The target is a DUF3757 domain-containing protein from Pseudomonas. Its site is a surface of β-strands and adjoining loops, and the binder is a nanobody (VHH).

Target sequence: MFKKLAFGVLTTLALTSTAYADTCPSAASFYKENGEFKVAGPNGLLTVDVDPTSVSGDDIKKLIFSGARLKDKDNSNARVVCQYLSTLSKADTSASLVLATGKPTQPDGGNWKGDDCDPKAGDLNKCAFK

Starting nanobody: ELQLVESGGGLVQAGGSLTVSCAASGFTISDYIMGWSRQAPGKERELVAMIFSDDYIHYADTVEGRFTISRDNAKNTLYLQMNSLKPEDTAMYYCVATNWRDADGSAKLPFYWGQGTQVTVSG

Predicted structure:
């Protein structure tokens, strides 16, 4: 961001979409607060759906990104559903995060088959979107 | 109907080797995330190894370097080759299958399990 661009208070939405739009977030960025699971997004905190909810804040960071699905991709209601699962022995732990992109969104990479993406485990860049 | 049937368990001496198998029916194993979990008496179940549909493999730290997960798509069968076995590897070994698509956009992800095969390491 250049200061000389001086587009008002830098309240433009351009920063938020750029910081957010290209991949599902790493599970390492998940945290537990007040019994809820959260991740920072460009427009504030997002809720991560986690089963079971008894999983600790440290353990949710160890989940492996397992897949992504595009929904409603041709309009502003487009979403990327990010799925994560545990490699830990404690329980069958899984998590889901829904990313609203705010714009038509499509696959960006060869691991997509239609609207579904199977990454190599943990490699978020295999399921990029634009 | 999805079914997983494990076989090949048995008694083996410490330092020995053993292969367990999981015959799958009702689905194509290459479309699923497949894995092995184990449970020793009095312990929580522990994930041992996973093989993803794109052939990426993850091992638990306790078995990495000693165990090898593989599959034979023509036989629709998953394998776990266990080398350098230790008494602490004694457990019931379960085949497990899941597909992240079955979560349907939520954290509720079904896992499908076999009945298990016992591996006992003596010495």
């Amino acid at each position: 961001m250049f200061k000389k661009l001086a587009f008002g208070v830098l309240t433009t939405l351009a920063l938020t979409s750029t910081a957010y739009a290209d991949t599902c977030p790493s599970a390492a960025s998940f945290y537990k607060e007040n019994g809820e699971f959260k991740v920072a997004g460009p427009n504030g905190l997002l809720t991560v759906d986690v089963d079971p909810t008894s999983v600790s804040g440290d353990d949710i960071k160890k989940l492996i990104f397992s897949g992504a699905r595009l929904k409603d991709k041709d309009n502003s209601n487009a979403r990327v559903v990010c799925q994560y699962l545990s490699t830990l022995s404690k329980a069958d732990t899984s998590a889901s995060l829904v990313l609203a992109t705010g714009k038509p969104t499509q696959p960006d990479g060869g691991n997509w088959k239609g609207d579904d993406c199977d990454p190599k485990a943990g490699d978020l860049n295999k399921c990029a979107f634009k | 109907e999805l079914q997983l049937v494990e076989s090949g368990g048995g008694l083996v001496q410490a330092g020995g080797s053993l292969t367990v198998s999981c015959a799958a029916s009702g689905f194509t194993i290459s479309d699923y995330i497949m894995g092995w979990s184990r449970q020793a008496p009095g312990k929580e179940r522990e994930l041992v190894a996973m093989i993803f549909s794109d052939d990426y493999i993850h091992y638990a730290d306790t078995v990495e370097g000693r165990f090898t997960i593989s599959r034979d798509n023509a036989k629709n069968t998953l394998y776990l080759q266990m080398n350098s076995l230790k008494p602490e590897d004694t457990a019931m070994y379960y085949c497990v299958a899941t597909n992240w698509r079955d979560a349907d956009g939520s954290a509720k992800l079904p896992f499908y399990w076999g009945q298990g095969t016992q591996v006992t390491v003596s010495g």

Residues are numbered sequentially along each chain, not by an antibody scheme. All structures and outcomes here are computed, not measured, and real binding may differ.

## Design 1: W100->F

In the starting nanobody, W100 of CDR3 lies against target S66, G67, A68, R69, Q83 and D116, and hydrogen-bonds to D118 and the S66 backbone. Phenylalanine here is predicted to be very harmful. The smaller ring reaches only S66, G67 and Q83 and forms neither hydrogen bond, suggesting that both the breadth of the indole and its polar NH matter.

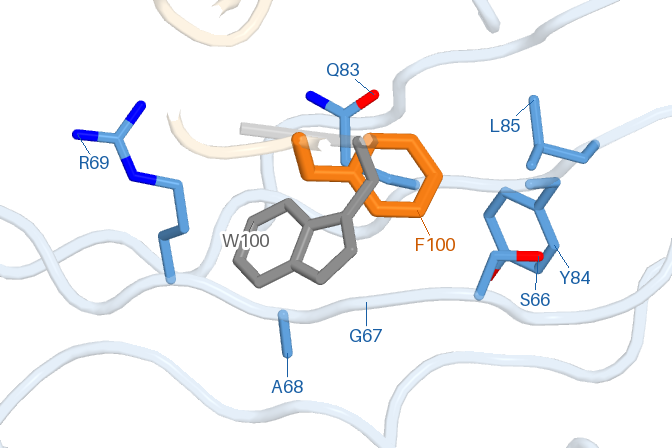
W100->F, with the old side chain in gray, the new one in orange, and target residues including S66, G67, R69 and Q83 in blue. Each close-up shows one of several predicted models, with close polar atoms joined by dashes; the text counts only contacts that most of the models share.

## Design 2: W100->I

The same tryptophan, which spans the target strand from S66 to R69, becomes a branched aliphatic residue. The design scores far below the starting nanobody. Isoleucine keeps the same reduced contacts as phenylalanine, so hydrophobicity alone seems unable to replace tryptophan's reach and hydrogen bonding.

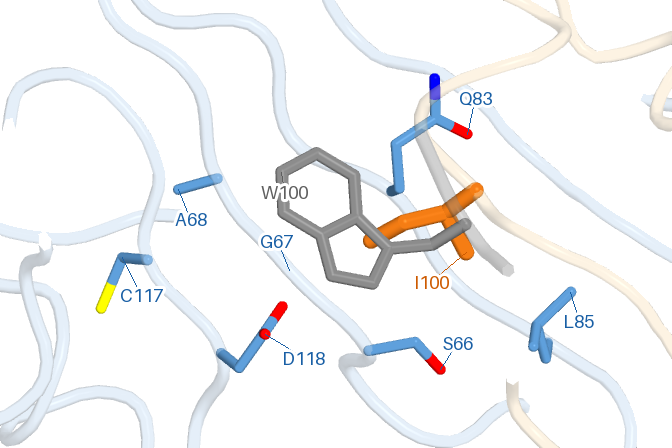
W100->I beside target S66, G67, Q83 and D118.

## Design 3: T98->P

Binder T98, near the start of CDR3, only grazes target L85. The calculation strongly disfavors proline here. P98 has no stable target contact and the nanobody shifts, gaining a salt bridge from its D31 to target K113 while W100 loses its hold on target S66. Proline lacks an amide hydrogen and restricts the backbone, so it probably distorts the base of the loop.

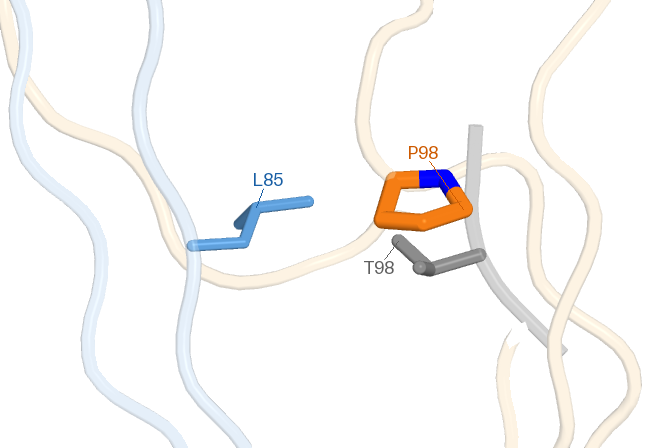
T98->P near target L85.

## Design 4: D54->Y

D54 in CDR2 hydrogen-bonds to the backbone of target K120. Its replacement by tyrosine is predicted to be helpful, and this design becomes the current lead. Y54 rests against target N111, D118, P119 and K120, while neighboring binder S53 gains a hydrogen bond to D118. The benefit may come from the added packing, or from removing a negative charge near the acidic D118.

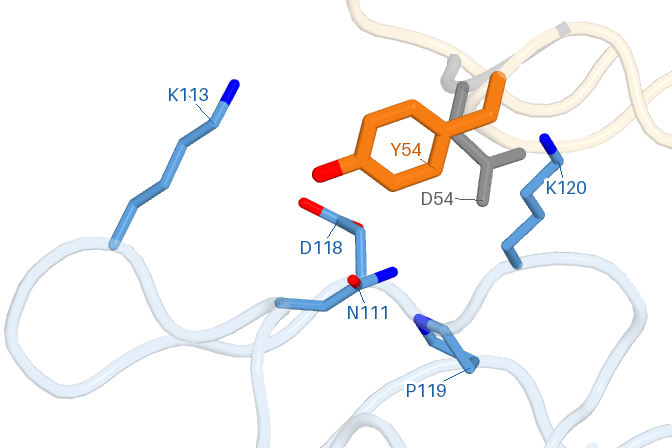
D54->Y among target N111, D118, P119 and K120.

## Design 5: A107->P

In the current lead, A107 of CDR3 fits against target D49, V50 and D51, with a backbone hydrogen bond to D49. The proline variant scores far lower. Packing persists, but the backbone now bonds to target S94 instead of D49. Loss of the amide hydrogen, or the constraint imposed by the ring, probably accounts for the penalty.

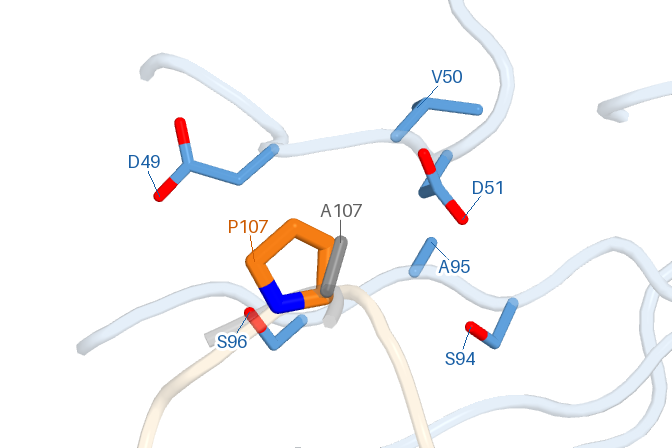
A107->P with target D49, V50, D51 and S94.

## Design 6: F111->R

F111, toward the end of CDR3, contacts target T87 and D92. Arginine is disfavored relative to the current lead. It forms a salt bridge with D92 but leaves T87, and binder I33 and F52 both lose contact with target L85. The new charge pair apparently does not make up for the lost nonpolar packing.

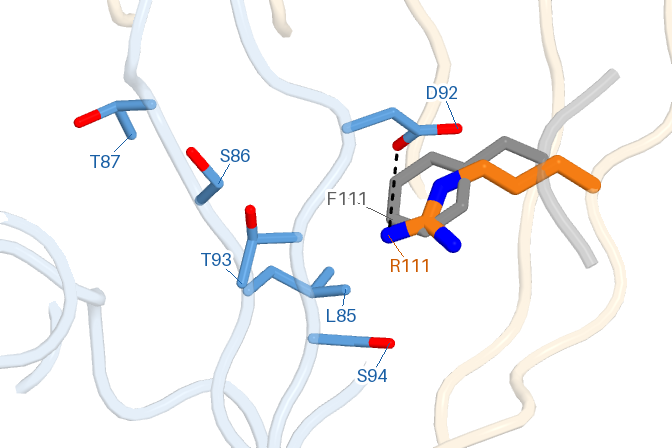
F111->R near target L85, T87 and D92.

## Design 7: I33->D

I33 of CDR1 makes a hydrophobic contact with target L85. With aspartate in its place, the design scores far below the current lead. D33 hardly reaches L85, and binder S53 loses its hydrogen bond to target D118. A carboxylate is probably costly beside a leucine, which cannot compensate it for lost water.

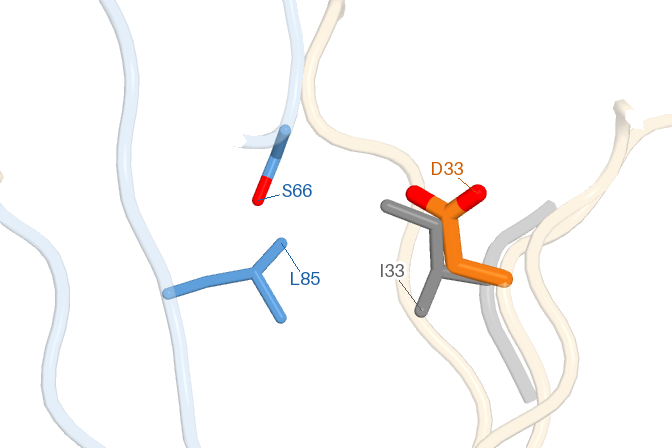
I33->D beside target S66 and L85.

## Design 8: F52->Y

This mutation adds a hydroxyl to F52 of CDR2, whose ring sits against target I64 and L85. It is predicted to be very harmful. Y52 touches the same residues, so the contacts do not explain the result. One possibility is that this nonpolar patch accommodates a polar group poorly.

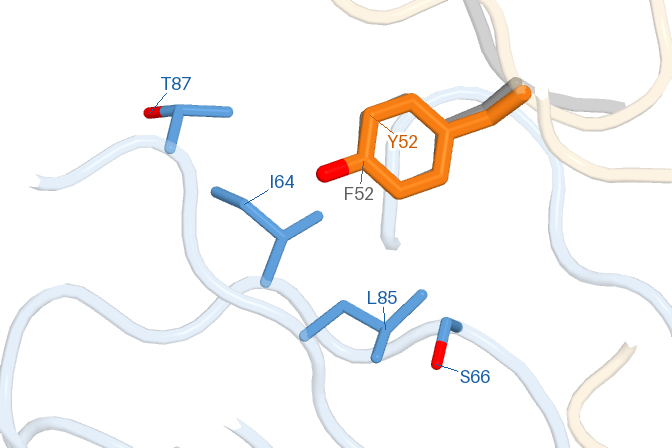
F52->Y with target I64, S66, L85 and T87.

## Design 9: F111->M

A flexible methionine replaces the CDR3 ring that meets target T87 and D92. The calculation strongly disfavors the change. M111 makes no persistent contact with the target, which suggests that the position depends on the shape of phenylalanine as well as its nonpolar character.

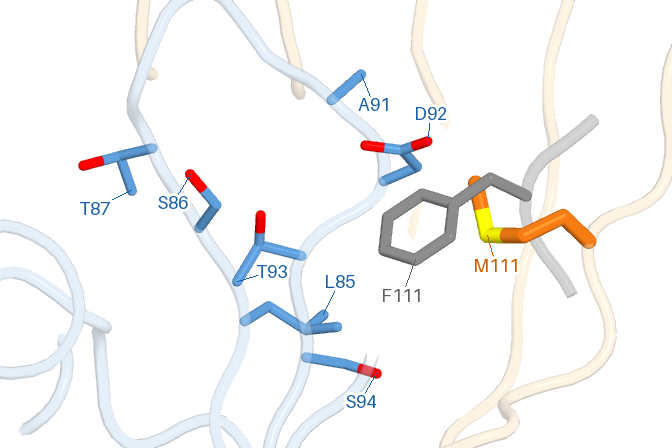
F111->M near target L85, T87 and D92.

## Design 10: R101->Y

R101 of CDR3 forms salt bridges with target D116 and D118, although it also lies against the similarly charged target R69. Tyrosine here scores far below the current lead. Y101 touches R69 and D116 but cannot form salt bridges, and binder W100 loses its hydrogen bond to the target S66 backbone. Pairing with the aspartates appears to outweigh any repulsion from R69.

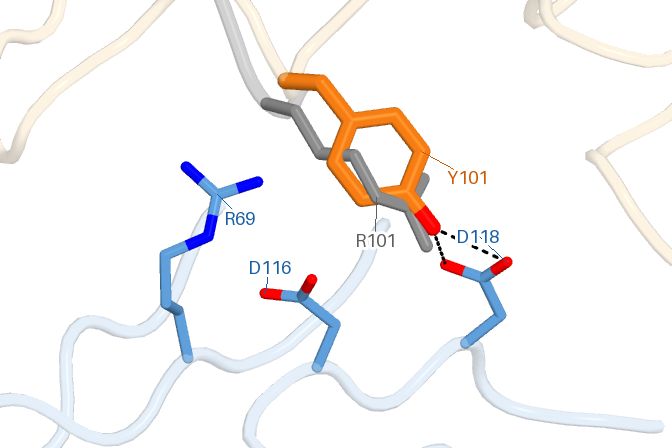
R101->Y among target R69, D116 and D118.

## Design 11: Y54->Q

The CDR2 tyrosine introduced earlier, which contacts target N111, D118, P119 and K120, becomes glutamine. The calculation favors this design, and it is carried forward as the current lead. Q54 has no lasting target contact, and binder S53 disengages from D118. Elsewhere, binder D55 now meets target K120, and framework E44 hydrogen-bonds to target S89.

Tyrosine's packing is thus dispensable in the model. Both tyrosine and glutamine remove the original negative charge, which may be their shared advantage, and glutamine may also let its neighbors settle better against the target.

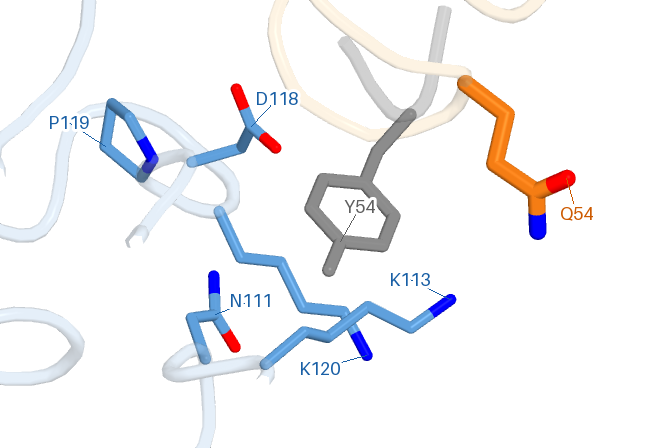
Y54->Q near target N111, D118, P119 and K120.

## Design 12: A107->Y

In the new lead, binder A107 nestles against target D49, V50, D51 and A95, with backbone hydrogen bonds to D49 and S94. Tyrosine is predicted to be very harmful. The nanobody repositions, so that Y107 touches target V81 and V98 and its backbone bonds to Q83 and S96, while binder E44 loses target S89. The large ring probably cannot fit where alanine does.

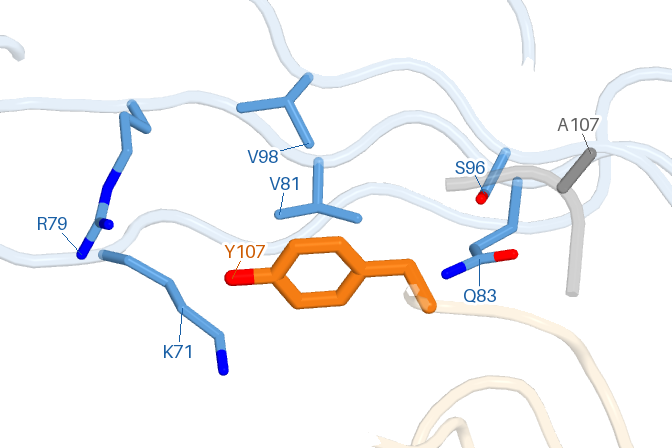
A107->Y near target V81, Q83, S96 and V98, with the previous binder superimposed on the new pose.

## Design 13: F111->Y

Binder F111 now lies against target L85, S86, T87, D92 and T93. The tyrosine variant scores far below the current lead. Y111 retains only D92, and framework E44 and R45 lose their hydrogen bonds to target S89 and the L88 backbone, respectively. The hydroxyl may keep the ring from seating. Together with arginine and methionine, this points to a close fit for phenylalanine.

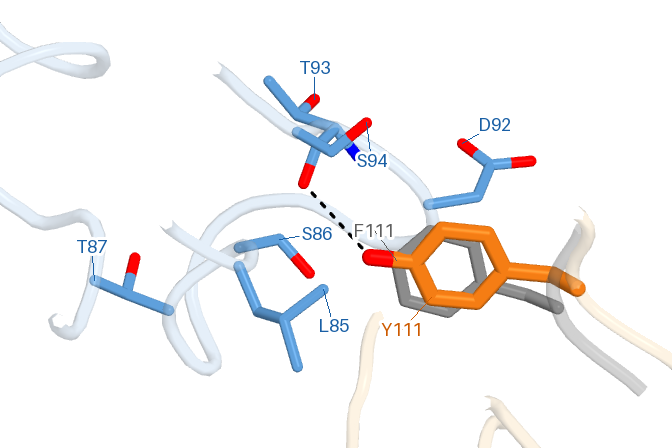
F111->Y with target L85, S86, T87, D92 and T93.

## Design 14: D55->V

D55 of CDR2 forms a salt bridge with target K120 and a backbone-to-backbone hydrogen bond with A121. Valine is strongly disfavored. It holds no stable target contact, and adjacent binder Y56 loses target P119 and its bond to the F65 backbone. Removing the charge and adding a β-branch probably loosens this stretch of CDR2 from the target loop.

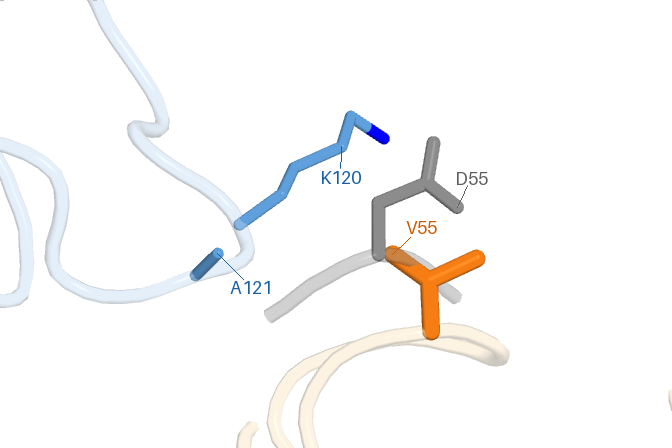
D55->V beside target K120 and A121.

## Design 15: F52->N

A small polar residue replaces binder F52, which covers target I64, S66 and L85 in the current lead. The mutation is predicted to be very harmful. N52 trades that packing for a hydrogen bond to the target P119 backbone, and binder D55 no longer rests against target K120. As with tyrosine, added polarity seems ill suited to this position.

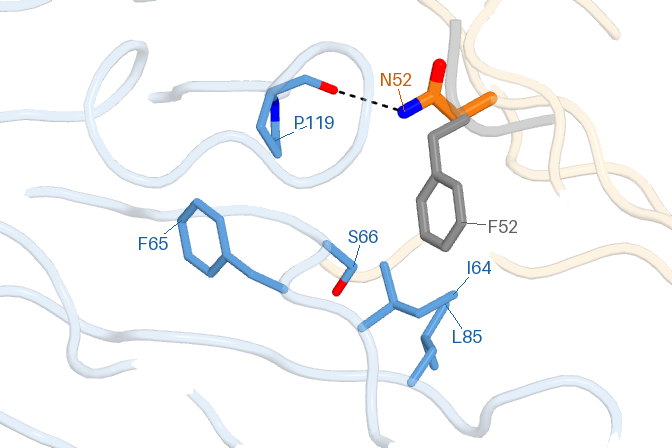
F52->N near target I64, S66, L85 and P119.

## Final design and interface preferences

The best design overall is design 11. It differs from the starting nanobody only by D54->Q, reached by way of tyrosine, and scores far above it, with a confidently predicted interface.

Final sequence: ELQLVESGGGLVQAGGSLTVSCAASGFTISDYIMGWSRQAPGKERELVAMIFSQDYIHYADTVEGRFTISRDNAKNTLYLQMNSLKPEDTAMYYCVATNWRDADGSAKLPFYWGQGTQVTVSG

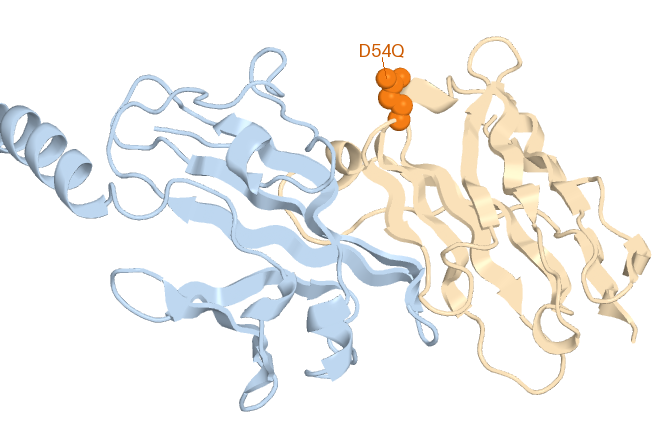
The whole final complex, with the target in pale blue, the binder in pale orange and the mutated side chain, Q54, as orange spheres.

The predictions favor a binder that covers the target's hydrophobic strand residues with well-fitting nonpolar side chains. Binder I33, M50, F52, L109 and F111 gather around target L85, and F52 also reaches I64. Isoleucine is preferred over aspartate at 33, and phenylalanine over every alternative tried at 52 and 111, even tyrosine. Beside this patch, the model favors tryptophan at 100 for its breadth and hydrogen bonding, and a small alanine at 107, whose backbone bonds to the target.

Around these contacts, the calculation favors complementary charges: binder R101 with target D116 and D118, and binder D55 with target K120. Position 54 does better with a neutral residue, glutamine being the best tried. Binder Y56 and the framework residues E44, R45 and W113 also take part in the modelled interface, but are not varied here. The changes predicted to be worth avoiding are proline at 98 or 107, bulk at 107, a smaller residue at 100, polar groups facing target I64 and L85, and loss of the salt bridges at 55 or 101.